Engineer: The target is a DUF3253 domain-containing protein from Sphingomonadaceae.

Target sequence: MTDAKAAILSLLAQRAPDATICPSEVARTIAADWRAEMPVVHAAIDALVGDGLVRLSWKGRPMATRSGPYRIGHPIDR

Starting nanobody, numbered sequentially along the chain: QVQLQESGGGLVQPGGSLRLSCAASGSDSSNSVMGWYRQAPGKQREPVAISLLRGGTRYAEPVKGRFTISRDNAQNKVYLQMNSLKPEDTAVYYCWLFDISTLEQSWGQGTQVTVSS

Predicted complex (target, then binder):
Amino acid sequence: MTDAKAAILSLLAQRAPDATICPSEVARTIAADWRAEMPVVHAAIDALVGDGLVRLSWKGRPMATRSGPYRIGHPIDR
Amino acid sequence: QVQLQESGGGLVQPGGSLRLSCAASGSDSSNSVMGWYRQAPGKQREPVAISLLRGGTRYAEPVKGRFTISRDNAQNKVYLQMNSLKPEDTAVYYCWLFDISTLEQSWGQGTQVTVSS
């Protein structure tokens, strides 16, 4: 598993069940130059969404595929 | 390497019950998020039930009230109790695990569940 996928799953696993995380938070976990890491994080998110392992949202609204700003959560909400 | 083995699938009539089991090896389930996914013919694999690291559970809407996920960390197992089964529950059911201590995820090979009149 890539560093970005592992970071995403690990952060989600350790947060409260209803918590979401942002992609820059993931990038900061992986790299000191987190802005340069953002494309890698976005690609990892797209793969995890395709596998049904995470769910995307923005301002509380579910998002089926990544488009614009997003937050990352567990694949099933309440 | 984490390896997952599902069991308990089979053929059952509508309204029946099945209990799926998943045995994990090479992992400490007490440090793991675990779940059940399913894939019906011609459809994408979808989440069914998730057992979170600290005890929370989540259920997909079509199965709420009918399915129960549970885990036995002493035996490194996760279970899916499926009650009031419907033909639309017919799918291959997969166990999934992510271990936060090793940063490894794994999928089982799947077990077929068929609900038919």

Analyst: Every structure and outcome here is a computed prediction, not a lab measurement.

Engineer: Does changing the binder's leucine 103 to proline improve affinity?

Analyst: Yes, predicted affinity improves greatly. In CDR3, Leu103 only grazes the target's Met1, Ala6 and Ser10, whereas proline settles against Ala6. The binder's Ile100 also gains contact with the target's Gln14, and its Gln105 with Leu9. Proline restricts the backbone, so it may hold the loop in a shape that fits this helix. This candidate becomes the template, the design that further swaps build on.

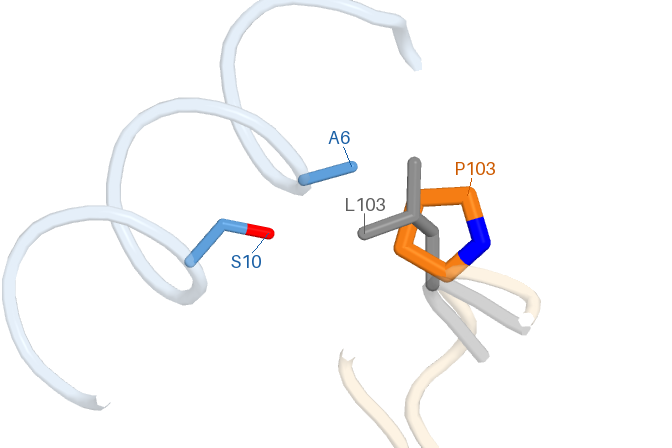
Leucine 103 to proline near Ala6 and Ser10, with the old side chain gray, the new one orange and target residues blue. In every panel, a dashed line is a polar contact in that particular model; only those that persist from model to model count as bonds in the text.

Engineer: I only have budget for candidates that improve binding. Does arginine 58 to leucine with isoleucine 100 to leucine qualify?

Analyst: It qualifies; predicted binding goes up. In CDR2, Arg58 forms a salt bridge with the target's Asp18 but sits close to the like-charged Arg78. Leucine gives up both the bridge and the repulsion, keeps contact with Ile76 and Arg78, and adds His74, which the binder's Leu52 lets go. In CDR3, Leu100 reaches the target's Ala13 as well as Gln14. Either swap could be responsible, and both enter the template.

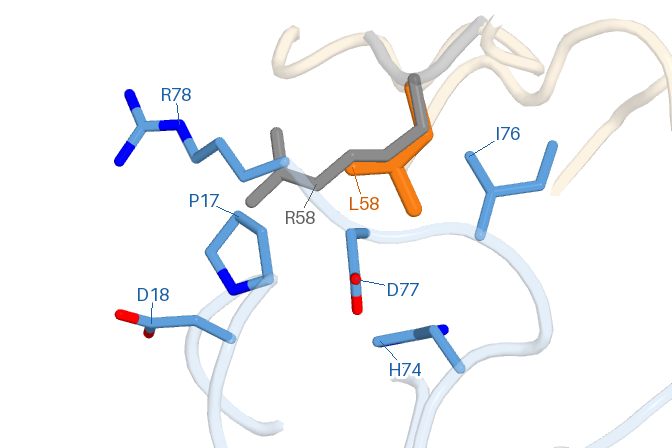
Arginine 58 to leucine among the target's Asp18, His74, Ile76 and Arg78.

Engineer: What's the verdict on leucine 100 to glutamate?

Analyst: Unfavourable, with much weaker predicted binding. Leucine lies against the target's Ala13 and Gln14, while glutamate hardly reaches Ala13. The pose shifts, and the binder's Leu58 loses the target's Arg78. A charged group is probably a poor match for alanine's methyl, which offers nothing to replace the water it must shed.

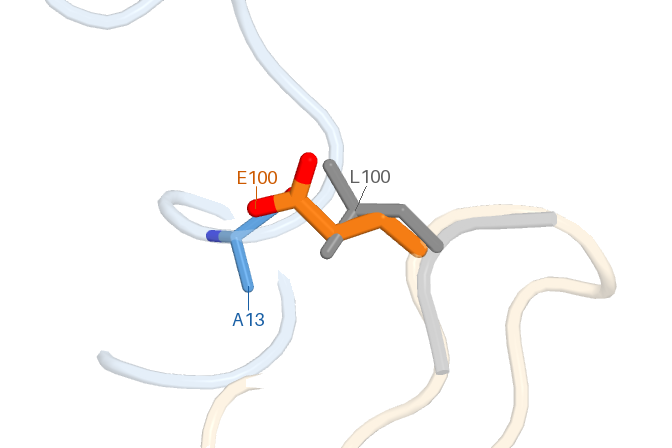
Leucine 100 to glutamate beside the target's Ala13, with the old binder laid onto the new pose.

Engineer: Can you tell me whether leucine 52 to tyrosine with tyrosine 59 to histidine improves affinity?

Analyst: No, predicted affinity drops. In CDR2, residue 52 trades its contact with the target's Pro17 for packing and a hydrogen bond with His74, while residue 59 stays at the fringe, near Ile76. The binder's Leu58 picks up Pro17, but its Leu100 loses Gln14. The new bond may not repay the disturbed packing, though I can't separate the two swaps.

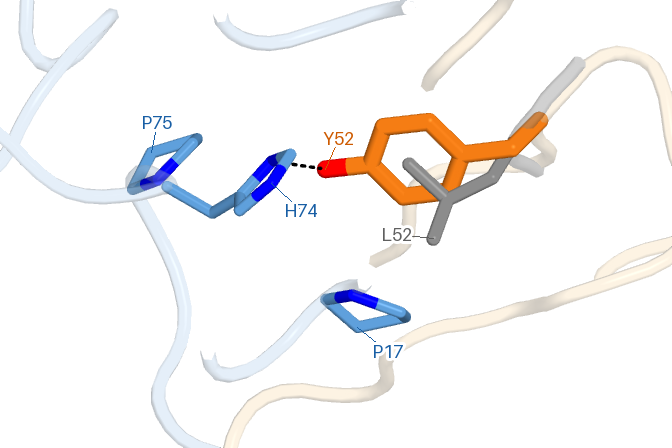
Leucine 52 to tyrosine near the target's Pro17, His74 and Pro75.

Engineer: Does leucine 58 to methionine with leucine 100 to histidine earn a place in the budget?

Analyst: It doesn't; modelled binding falls sharply. Methionine keeps the target's His74 and Ile76 and exchanges Arg78 for Pro17. Histidine keeps Gln14 but exchanges Ala13 for Ser10, and the binder's Phe98 comes off Ala6. A polar ring at 100 may upset how CDR3 lies along the helix, but methionine could share the blame.

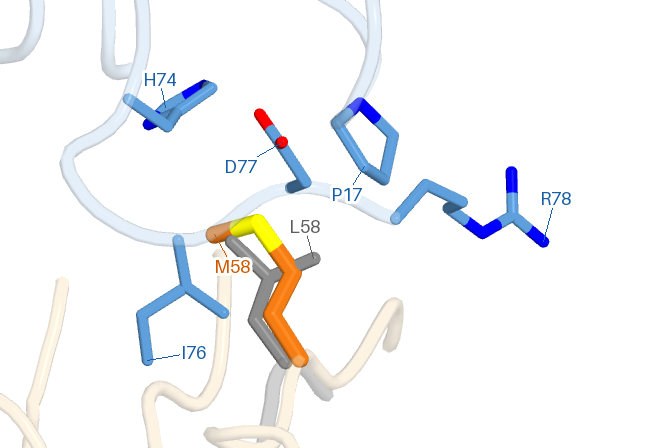
Leucine 58 to methionine near the target's Pro17, His74, Ile76 and Arg78.

Engineer: What's the verdict on serine 29 to valine?

Analyst: Neutral. Predicted binding is about the same. Neither side chain at this CDR1 position holds a contact with the target, so the extra hydrophobic surface seems to have nothing to meet. The template keeps serine.

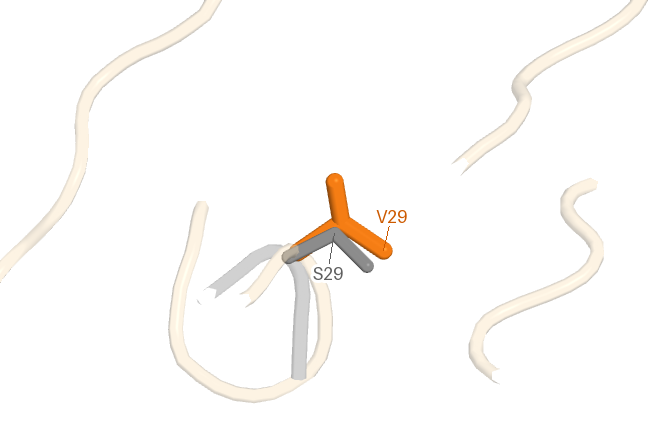
Serine 29 to valine, with no target residue close enough to be drawn.

Engineer: Is affinity better with leucine 52 to phenylalanine and tyrosine 59 to asparagine?

Analyst: No, predicted affinity drops steeply. In the template, Leu52 rests on the target's Pro17 and Tyr59 skims Ile76 and Asp77. This candidate has no reliable placement on the target, so there are no new contacts to read. A ring may fit poorly at 52, or Tyr59 may help support CDR2.

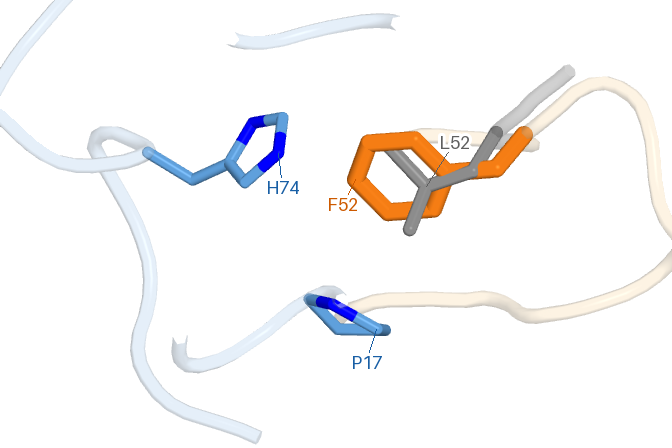
Leucine 52 to phenylalanine near the target's Pro17 and His74, with the candidate laid onto the template's pose.

Engineer: Would leucine 52 to tyrosine with proline 103 to glutamate qualify for the budget?

Analyst: It wouldn't; predicted binding goes far down. Tyr52 again leaves the target's Pro17 and hydrogen bonds to His74, and the binder's Leu100 again loses Gln14. Glu103 only brushes Met1, Ala6 and Ser10, where proline sits firmly on Ala6. This fares worse than the other Tyr52 candidate, which suggests that losing proline is costly, although neither pair isolates a swap.

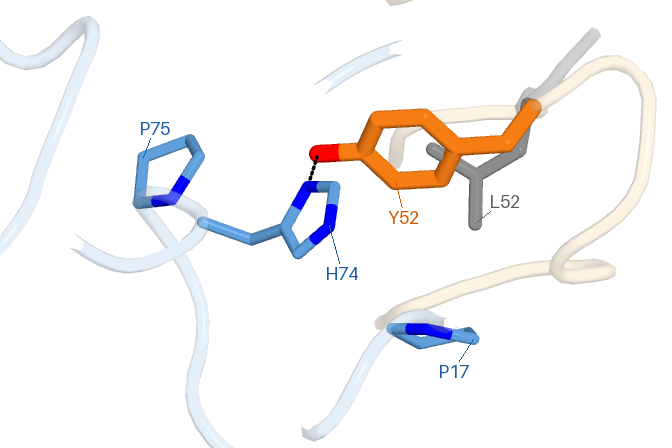
Leucine 52 to tyrosine beside the target's Pro17, His74 and Pro75.

Engineer: What's the verdict on asparagine 31 to phenylalanine with leucine 58 to arginine?

Analyst: Unfavourable, with far weaker computed binding. Asn31 in CDR1 has no lasting target contact, while Leu58 covers the target's His74, Ile76 and Arg78. The candidate's pose is too uncertain to interpret. Arginine could restore the repulsion with Arg78, but earlier designs dock with it, so Phe31 may matter too.

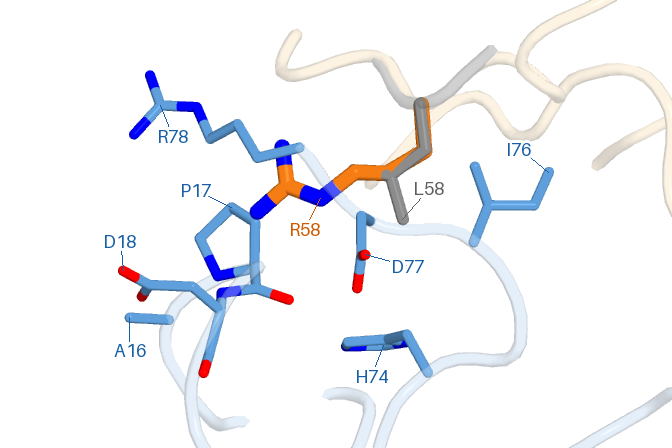
Leucine 58 to arginine near the target's Asp18, His74, Ile76 and Arg78, with the candidate laid onto the template's pose.

Engineer: Does glutamate 104 to aspartate with glutamine 105 to alanine improve affinity?

Analyst: Yes, predicted affinity improves. Both swaps shorten CDR3 side chains. Residue 104 just grazes the target's Met1 before and after. Gln105 lies against Met1 and Leu9, whereas alanine only skims Met1. Over in CDR2, the binder's Leu53 gains the target's Ala13. Less bulk may let the binder settle differently, but the local contacts don't explain the gain. Both swaps join the template.

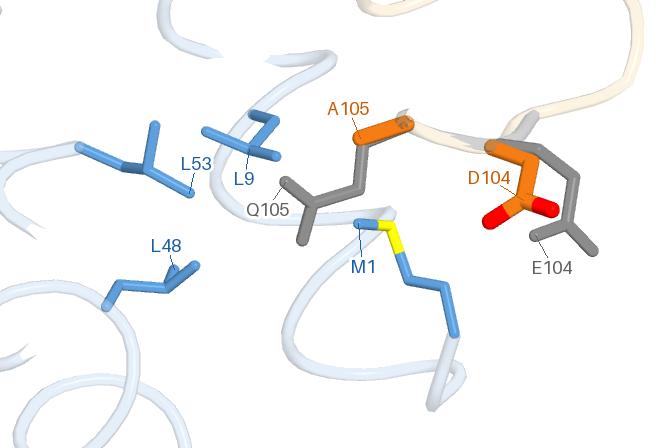
Glutamine 105 to alanine and glutamate 104 to aspartate near the target's Met1, Leu9, Leu48 and Leu53.

Engineer: Is leucine 58 to tyrosine with tyrosine 59 to aspartate worth the budget?

Analyst: It isn't; expected binding goes down a long way. Leu58's packing on the target's His74, Ile76 and Arg78 and Tyr59's light touch on Ile76 and Asp77 give way to an unresolved pose. Tyrosine might crowd that loop, or aspartate might repel the target's Asp77.

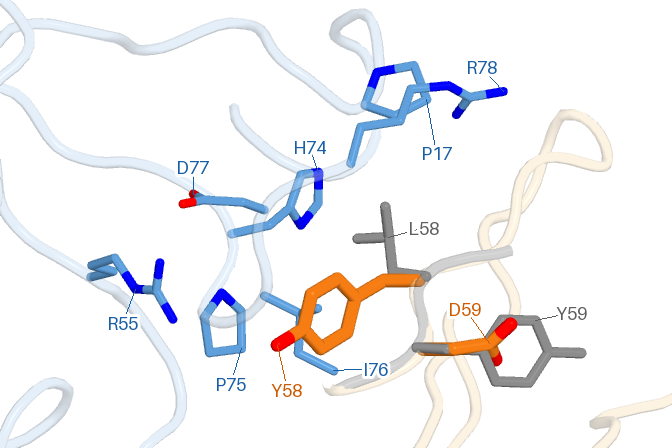
Leucine 58 to tyrosine and tyrosine 59 to aspartate by the target's His74 to Arg78, with the candidate laid onto the template's pose.

Engineer: What's the verdict on valine 33 to proline with threonine 57 to phenylalanine?

Analyst: Unfavourable, with weaker predicted binding. In CDR1, proline meets the target's Ala13 as valine does, and residue 57 in CDR2 has no steady contact either way. The binder's Leu52 gains His74 and its Leu100 gains Ser10, but its Leu53 loses Ala13. These mixed changes don't settle the cause; proline may strain the backbone here.

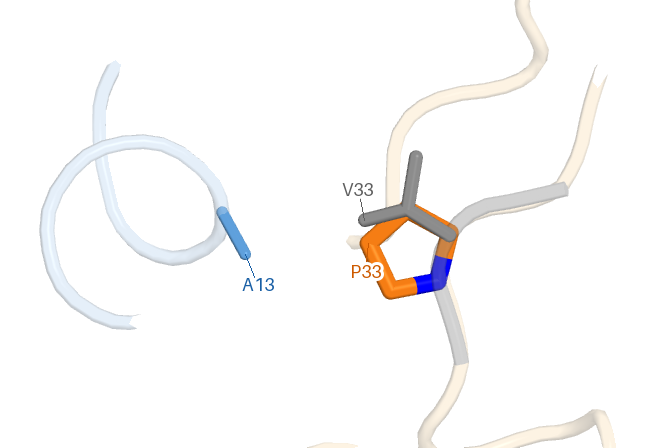
Valine 33 to proline beside the target's Ala13.

Engineer: Can you tell me whether proline 103 to histidine improves affinity?

Analyst: No, modelled affinity drops. Histidine still lies against the target's Ala6, and the binder's Trp96 gains Leu9, but its Leu100 loses Gln14. Touching Ala6 is apparently not enough. Together with the leucine and glutamate results, this suggests proline contributes by shaping the loop.

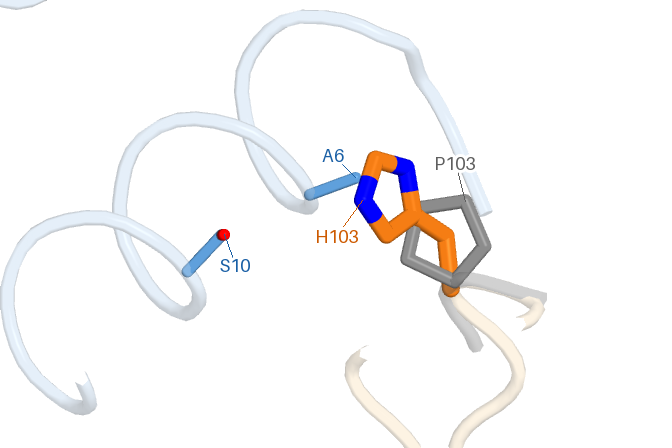
Proline 103 to histidine near the target's Ala6 and Ser10.

Engineer: Does leucine 52 to phenylalanine with tyrosine 59 to aspartate make the budget?

Analyst: It doesn't; predicted binding falls heavily. The template has Leu52 on the target's Pro17 and Tyr59 at the edge of Ile76 and Asp77, but this candidate finds no dependable pose. Each swap also appears in another pair that loses its pose, so both are suspect and neither is isolated.

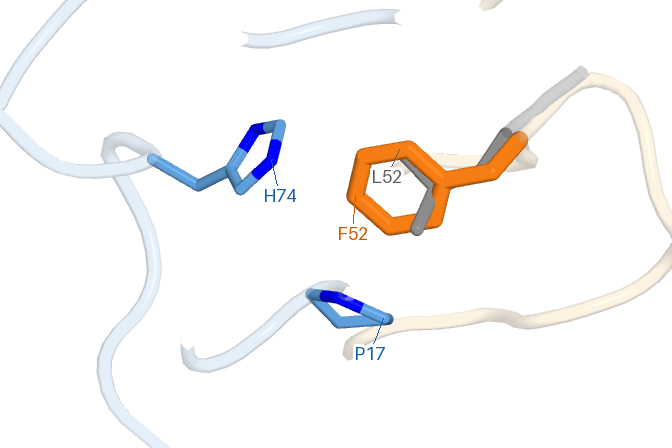
Leucine 52 to phenylalanine beside the target's Pro17 and His74.

Engineer: What's the verdict on leucine 52 to aspartate with aspartate 104 to threonine?

Analyst: Unfavourable, with much weaker expected binding. No trustworthy pose emerges. Asp104 hardly meets the target's Met1, while Leu52 packs against Pro17, so I suspect the charge placed beside that nonpolar ring. Threonine could still affect the shape of CDR3.

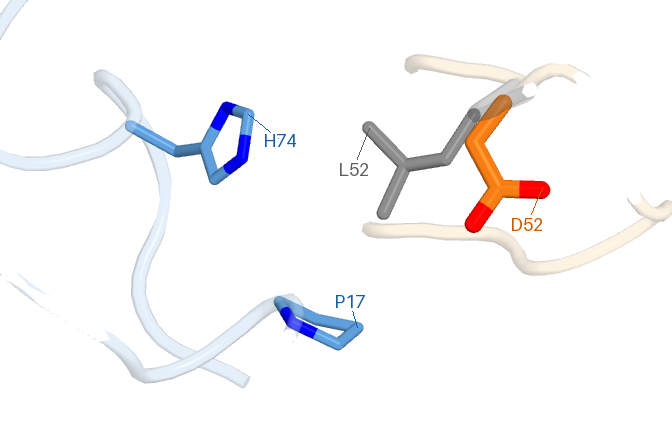
Leucine 52 to aspartate near the target's Pro17 and His74, with the candidate laid onto the template's pose.

Engineer: Does phenylalanine 98 to leucine with leucine 100 to histidine improve affinity?

Analyst: No, predicted affinity drops greatly. In the template's CDR3, Phe98 spans the target's Met1, Ala6, Leu9 and Ser10, and Leu100 continues along Ala13 and Gln14. The candidate can't be placed with any certainty. Shrinking one side chain and making the other polar plausibly weakens that whole strip.

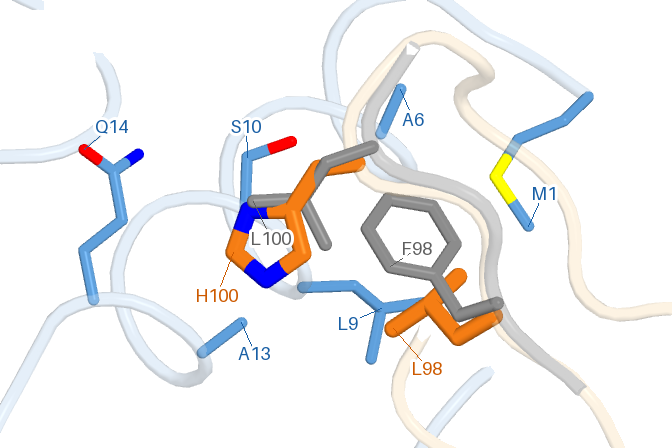
Phenylalanine 98 to leucine and leucine 100 to histidine along the target's Met1, Ala6, Leu9, Ser10, Ala13 and Gln14, with the candidate laid onto the template's pose.

Engineer: Which design comes out best overall?

Analyst: The template carrying arginine 58 to leucine, isoleucine 100 to leucine, leucine 103 to proline, glutamate 104 to aspartate and glutamine 105 to alanine. It is predicted to bind far better than the start, with a confidently modelled interface.

Final sequence: QVQLQESGGGLVQPGGSLRLSCAASGSDSSNSVMGWYRQAPGKQREPVAISLLRGGTLYAEPVKGRFTISRDNAQNKVYLQMNSLKPEDTAVYYCWLFDLSTPDASWGQGTQVTVSS

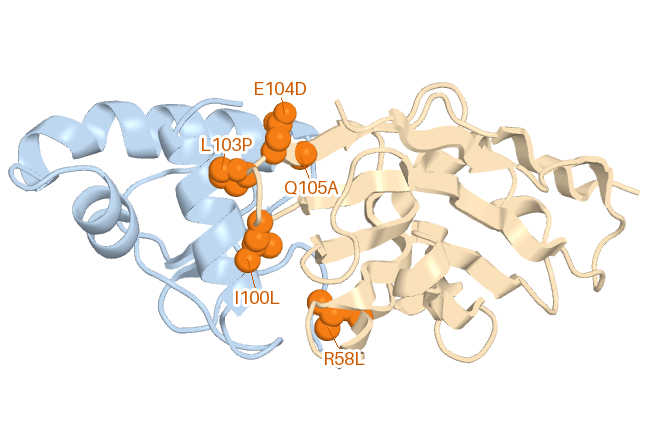
The final complex, with the target pale blue, the binder pale orange and side chains that differ from the start as orange spheres.

Engineer: What does this target want from a binder?

Analyst: The predictions favor mostly nonpolar packing across three patches. Along the target's helix from Ala6 to Gln14, they favor the binder's aromatic Phe98, aliphatic Leu100 and rigid Pro103, with its Val33 and Leu53 also meeting Ala13 and its Arg54 hydrogen bonding to the backbone of Gln14.

On the target's Pro17 and its loop from His74 to Arg78, they favor leucines at binder positions 52 and 58, alongside Pro47 and Ile50. The target's Leu53 is covered by the binder's aromatic Tyr37, Trp96 and Trp107, with Tyr37 also bonding to the backbone of the target's Gly52. Those three are untested by swaps. At the rim, the shorter Asp104 and Ala105 are favored as a pair.

The clearest things to avoid in the binder are glutamate at 100 and replacing Pro103. Histidine at 100, rings or charge at 52, and replacing Phe98, Leu58 or Tyr59 also look unfavourable, but that evidence comes only from paired swaps.